Student: The target is ATP synthase subunit delta from Gammaproteobacteria bacterium SG8_31: MSEFTIVARPYAKAVFEIARDNGSLAEWAEMLAFASTVVEDPGFHSLLHSPDADPAGLAGIVIDICGERADDLQQNFIRLLAQNDRLYCLPAIGEEYARLRDAYENVADVEITSATPLSDEQKQHFATAMRKRLGKDVRLNCDVDASLIGGAIVRSGDVVIDGSVRGRLDQLAGTVTH

The starting design is a 72-residue minibinder: PTEEQKAKVAALREKGRASRVDYRAKMKPLREMYANASEADKASVMKMMMNTTDNYLAEFIIIDLKIALVLQ

This is the structural model for those sequences.
């Protein structure tokens, strides 16, 4: 499987980037799972090694079984794999795609709004602290808002940590706004 | 193919040429790093070279799929 993994990587990356950019991560995962089942079938394996095998025919079998679960772009992906003699890689592509999807979805988005631009060292400090707090990797999104006067506000999901000078002044001026 | 289809394909092919230029620019310093690396560091540099190549090949695959979709 390791040699199939090397060949599968660029295909899985391509699919992942398309799926991420189009918001279709679940749909591509489902299509890859169905297509992998076809390729793993012993009858299909015999067709791959048949002297009568042709790429368009093999692609057609996989596409027909996927049915409505394979849109035009997904069908073209299957045809591309067939043309390059890579249909056997579909299970490895699916595994690598799942790995890429899991890593992407298991990264918490952390928004940092700071009074002044953060240095790379400051960004690394925030990332380290938030990884420890959240128990998973983070993706920092940094903005500047001079009205904070100083410090930063850190947001992740429902968690808000207001370490800004503006926030401290607001707390001293009265009760927390509801 | 229509003139609109030809224009879309030409744009995608130009993106492919730009991607190849970017790939070569990224790989040049990595090959130099590999040539100068200690034995302990060669594996790490090789992984960076493999990742750079994987990203380039992925972009090529995406462009190829988009061209096929335009001509469909």
């Amino acid at each position: 499987m390791s040699e199939f993994t090397i060949v599968a990587r660029p295909y899985a990356k391509a699919v992942f980037e398309i799926a991420r950019d189009n918001g279709s991560l679940a749909e591509w995962a489902e299509m890859l799972a169905f297509a992998s089942t076809v390729v793993e079938d012993p009858g299909f394996h015999s067709l791959l090694h048949s002297p009568d095998a042709d790429p368009a025919g093999l692609a057609g079998i996989v596409i027909d079984i996927c049915g409505e679960r394979a849109d035009d772009l997904q069908q073209n992906f299957i045809r591309l794999l067939a043309q390059n003699d890579r249909l056997y890689c579909l299970p490895a592509i699916g595994e690598e795609y799942a790995r890429l999807r899991d890593a992407y979805e298991n990264v918490a988005d952390v928004e940092i709004t700071s009074a002044t631009p953060l240095s790379d060292e400051q960004k690394q400090h925030f990332a380290t602290a938030m990884r420890k707090r959240l128990g998973k990797d983070v993706r920092l999104n940094c903005d500047v808002d001079a009205s904070l006067i100083g410090g930063a506000i850190v947001r992740s999901g429902d968690v808000v940590i207001d370490g800004s000078v503006r926030g401290r002044l607001d707390q001293l001026a009265g009760t927390v706004t509801h | 193919p229509t003139e609109e289809q030809k224009a879309k394909v030409a744009a995608l092919r130009e993106k492919g040429r730009a991607s190849r230029v970017d790939y070569r620019a990224k790989m040049k310093p990595l090959r130099e790093m590999y040539a100068n690396a200690s034995e302990a560091d060669k594996a790490s540099v090789m992984k960076m070279m493999m990742n750079t190549t994987d990203n380039y090949l992925a972009e090529f695959i995406i462009i190829d799929l988009k061209i096929a979709l335009v001509l469909q």

How does it sit?

Tutor: Its second helix lies against the target's helices. Binder N51, D54 and N55 meet target K13. Binder L57, A58, I61 and I62 cover a patch around target P10 and A14, and binder L65 rests against target N76, F77 and L80. All structures and outcomes here come from computed predictions, not measurements.

Student: Binder N51 and N55 hydrogen-bond to target K13, and L57 touches target P10. Is complex formation favoured or disfavoured by N51H/N55M/L57I?

Tutor: Strongly disfavoured, in the prediction, relative to the parent, meaning the best design so far. No reliable binding mode emerges. Methionine cannot replace asparagine's hydrogen bond, which may contribute.

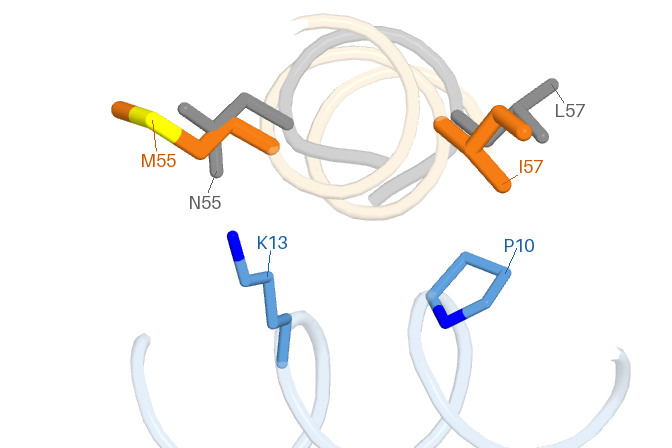
L57I and N55M overlaid on the parent's pose near target P10 and K13, with old side chains gray, new ones orange and target residues blue. The close-ups each come from a single predicted structure, whose polar contacts are dashed; the text goes by what most predictions agree on, which may be fewer bonds.

Student: In what direction would L57F/L65I move binding, given that these leucines touch target P10 and the F77 patch, respectively?

Tutor: Downward, as modelled. F57 keeps target P10, I65 trades target N76 for L73, and binder I61 gains target L80. The contacts alone don't explain the decline.

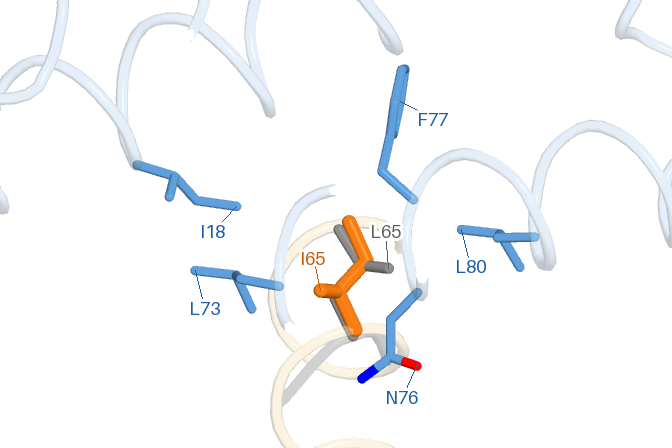
L65I among target L73, N76, F77 and L80.

Student: Binder A58 nestles against target P10, K13 and A14, and the terminal Q72 meets target D72. With A58M/Q72R, does the binder become less sticky?

Tutor: Yes, it is predicted to be far less sticky, with no convincing placement. Methionine probably overfills the alanine's space.

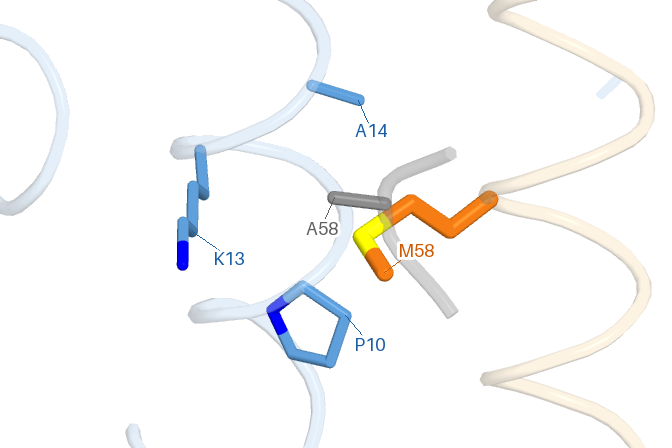
A58M beside target P10, K13 and A14.

Student: Binder D54 lies against target R9 and K13, and L65 against the F77 patch. Would D54M/L65N be preferred over the parent?

Tutor: No, the parent is expected to bind far better. The variant's position is unresolved, perhaps because it removes a charge near basic residues and puts an amide on a greasy surface.

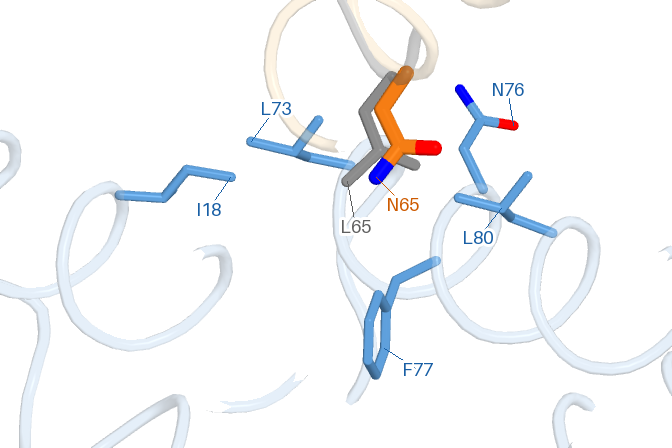
L65N overlaid on the parent's pose near target L73, F77 and L80.

Student: Does L65Y/Q72Y, replacing the residues on target F77 and D72, bind more tightly?

Tutor: No, predicted binding is much weaker, without a dependable pose. Tyrosine may be too bulky for the leucine's site.

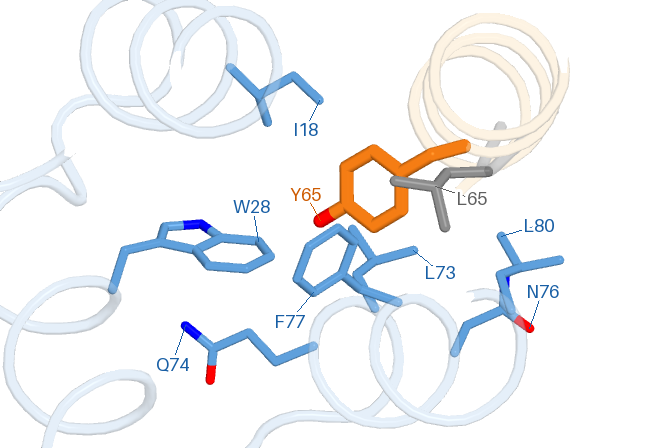
L65Y among target I18, L73, F77 and L80.

Student: Is complex formation favoured by A58G/L65H, which alters the contacts around target A14 and F77?

Tutor: It is heavily disfavoured in the model, and docking is uncertain. Glycine may loosen the helix, while histidine is probably too polar here.

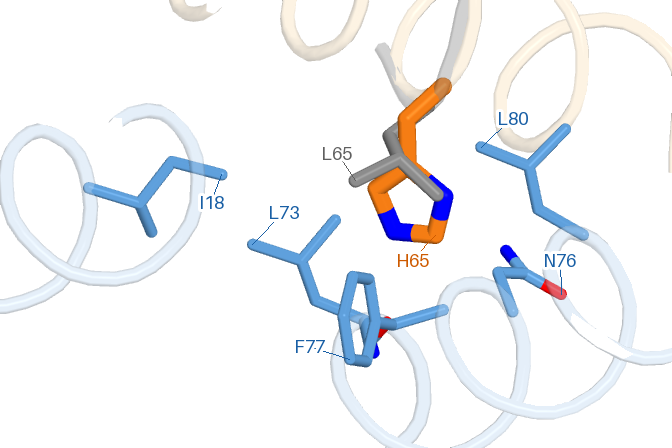
L65H overlaid on the parent's pose near target N76, F77 and L80.

Student: Binder N51 bonds to target K13, D54 touches target R9 and K13, and Q72 touches target D72. Which way would N51I/D54E/Q72L move binding?

Tutor: Downward, by prediction. I51 has no lasting contact, E54 keeps only target R9, and L72 stays on target D72. Binder N55 now rests on target K13 without hydrogen bonding, so a poorer hold on that lysine is a plausible cause.

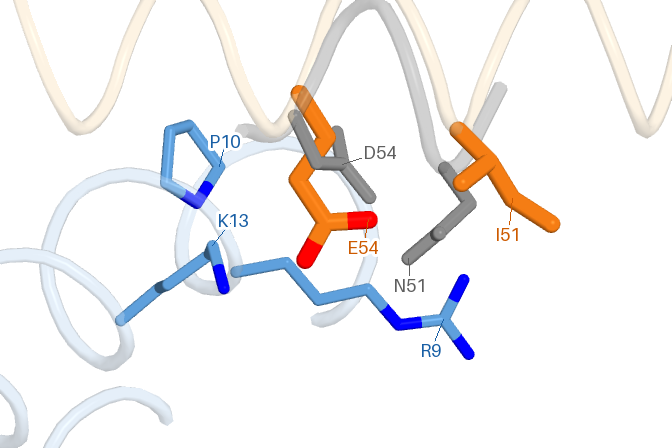
D54E and N51I near target R9, P10 and K13.

Student: With N51D/L65I, changing partners of target K13 and F77, does the binder become less sticky?

Tutor: Yes, much less in the prediction, and it finds no clear seat. L65I kept a pose alongside L57F, so N51D may add harm, even though aspartate could in principle pair with lysine.

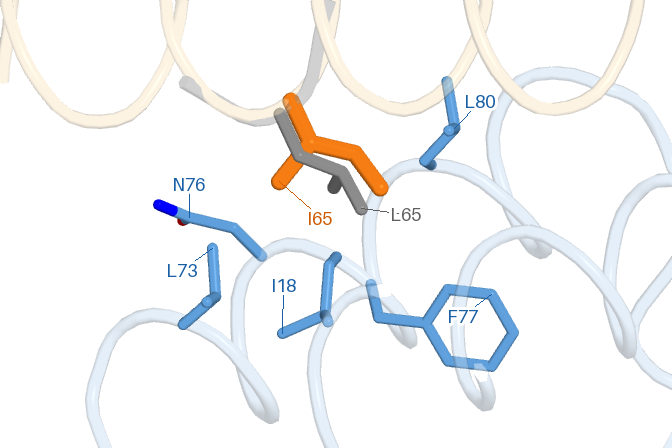
L65I overlaid on the parent's pose near target L73, F77 and L80.

Student: Binder L57 and A58 both touch target P10. Would L57E/A58S be preferred?

Tutor: No, the parent is predicted to bind better. Both new residues keep the old contacts, though binder D54 loses target K13. Polar groups probably suit this largely nonpolar patch less well.

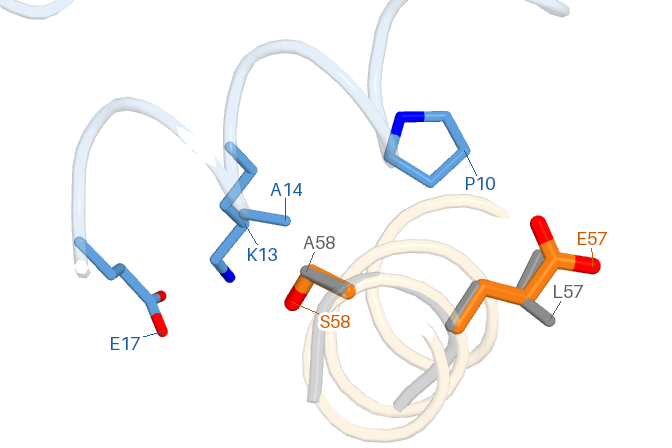
A58S and L57E near target P10, K13 and A14.

Student: Binder N55 bonds to target K13, and L65 sits on target F77. Does N55Y/L65Y bind more tightly?

Tutor: No, modelled binding is far weaker, with no trustworthy arrangement. Crowding and a lost hydrogen bond could both contribute.

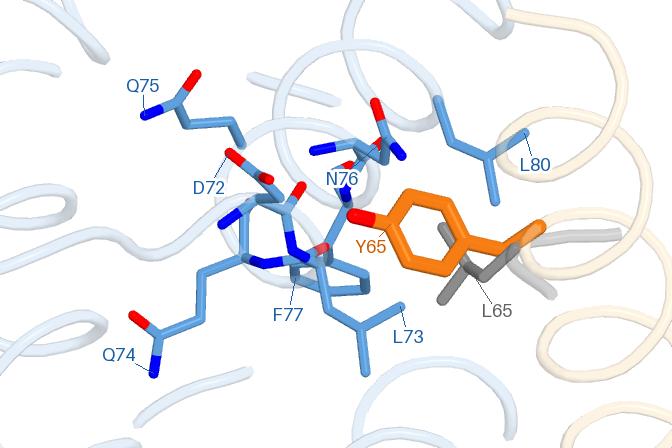
L65Y overlaid on the parent's pose near target L73, N76 and F77.

Student: Is complex formation favoured by A58W/L65I, at the contacts with target A14 and F77?

Tutor: Strongly disfavoured, as computed, and the pose is undetermined. Tryptophan likely cannot fit where alanine does.

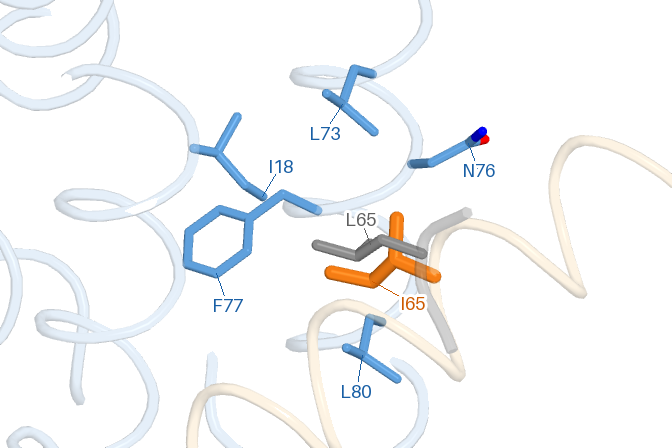
L65I overlaid on the parent's pose beside target I18, F77 and L80.

Student: Binder I62 touches target A14, E17 and I18, while N51 and D54 meet target K13. Where would N51Y/D54M/I62Y move binding?

Tutor: Sharply downward in the prediction, leaving no credible complex. A ring at 62 may clash, and the other changes may cost polar interactions.

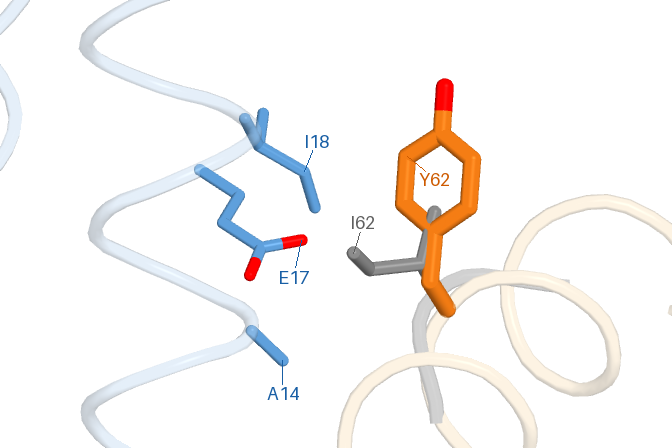
I62Y beside target A14, E17 and I18.

Student: Binder E59 has no steady partner, and Q72 rests on target D72. With E59Q/Q72N, does the binder become less sticky?

Tutor: No, it is predicted to become stickier, and this variant is now the parent. Q59 hydrogen-bonds to target E17, while N72 only grazes target D72. Replacing an acid with an amide plausibly turns repulsion into attraction, though neither change is tested alone.

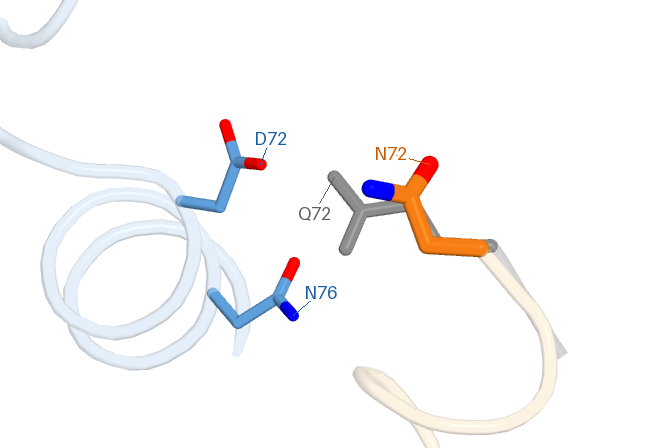
Q72N near target D72 and N76.

Student: Binder D64 brushes target L80, and L69 skims target D72, L73 and N76. Would D64Q/L69Q be preferred over this parent?

Tutor: Yes, it is expected to bind better, and both changes carry forward. Q64 still brushes target L80, and Q69 lightly meets target L73 and N76, so the contacts leave the gain unexplained.

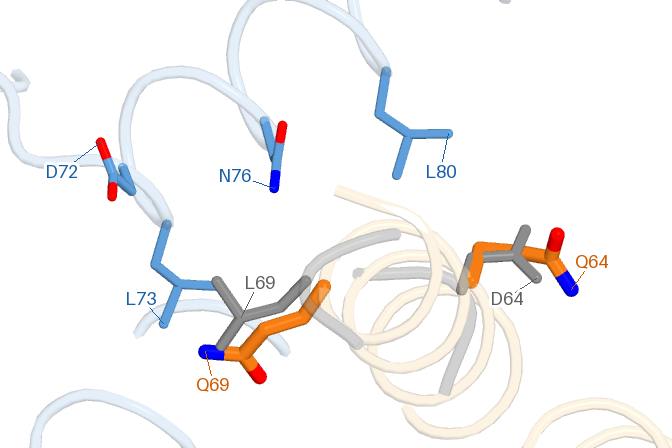
L69Q and D64Q near target L73, N76 and L80.

Student: Binder N55 bonds to target K13, K66 lacks a stable contact, and A68 touches target N76. Does N55D/K66F/A68L bind more tightly?

Tutor: Yes, as modelled, and it becomes the parent. D55 forms a salt bridge with target K13, F66 covers target L73, and L68 reaches target N76 and L80. Binder L65 shifts from target L80 to L73, while binder Q69 settles on target L73 and hydrogen-bonds to N76. Charge pairing and broader hydrophobic coverage may both help.

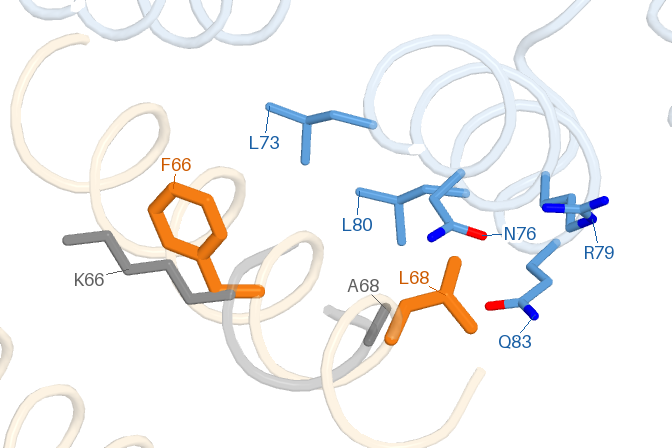
A68L and K66F near target L73, N76 and L80.

Student: Binder L65 and Q69 now share target L73 and N76, with L65 also on target F77. Is complex formation favoured by L65H/Q69H?

Tutor: Greatly disfavoured, by prediction, with no settled placement. Losing leucine's nonpolar fit is again a likely factor.

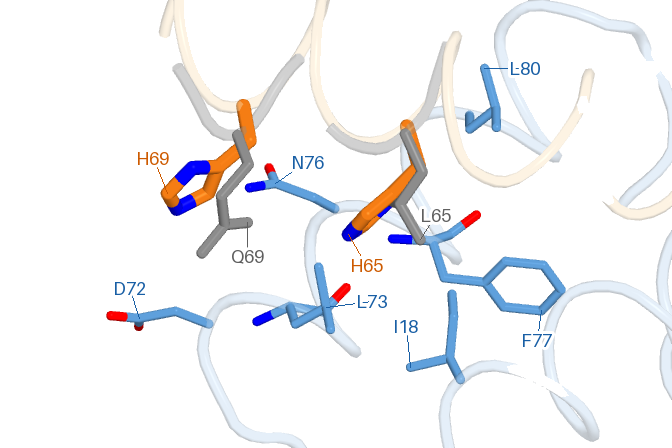
L65H and Q69H overlaid on the parent's pose near target L73, N76 and F77.

Student: Binder I62 touches target A14, E17 and I18, and F66 covers target L73. In what direction would I62L/F66M move binding?

Tutor: Downward, in the model. L62 loses target E17, and M66 hardly reaches target L73. Both remain hydrophobic, which suggests that shape matters too.

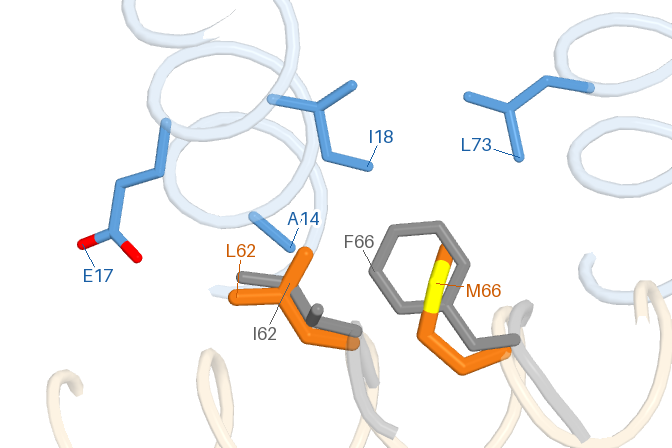
I62L and F66M near target A14, E17, I18 and L73.

Student: Which design comes out best overall?

Tutor: The one carrying N55D/E59Q/D64Q/K66F/A68L/L69Q/Q72N: PTEEQKAKVAALREKGRASRVDYRAKMKPLREMYANASEADKASVMKMMMNTTDDYLAQFIIIQLFILQVLN

It is predicted to bind far better than the start, with a confidently modelled interface. In that complex, binder D54 also forms a salt bridge with target R9, Q64 lies against target L80, and N72 hydrogen-bonds to target N76.

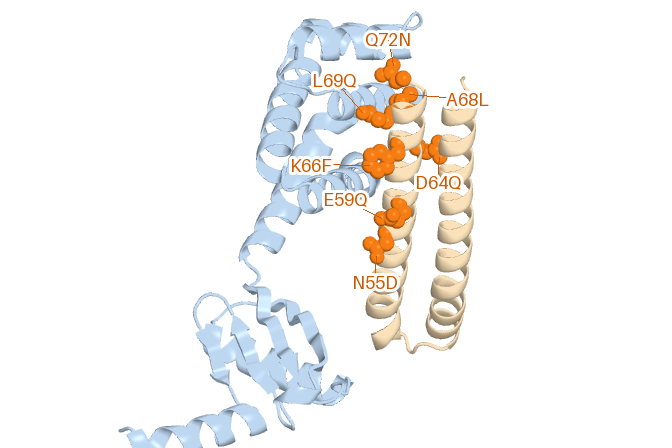
The final complex, with the target pale blue, the binder pale orange and side chains that differ from the start as orange spheres.

Student: So what does this target want from a binder?

Tutor: The predictions favour a helix with a closely fitted nonpolar face: L57, a small A58, I61 and I62 over target P10, Y11, A14 and I18, then L65, F66 and L68 over target L73, F77 and L80. Around that face, they favour acids at binder 54 and 55 for target R9 and K13, an amide at 59 for target E17, and amides at 69 and 72 for target N76.

Because the changes come in groups, each single preference is an inference. Still, every variant replacing binder N51, L57, A58, I62 or L65 fares worse. The predictions argue most against bulky residues at 58 and 62, and against polar or aromatic replacements for the leucine at 65.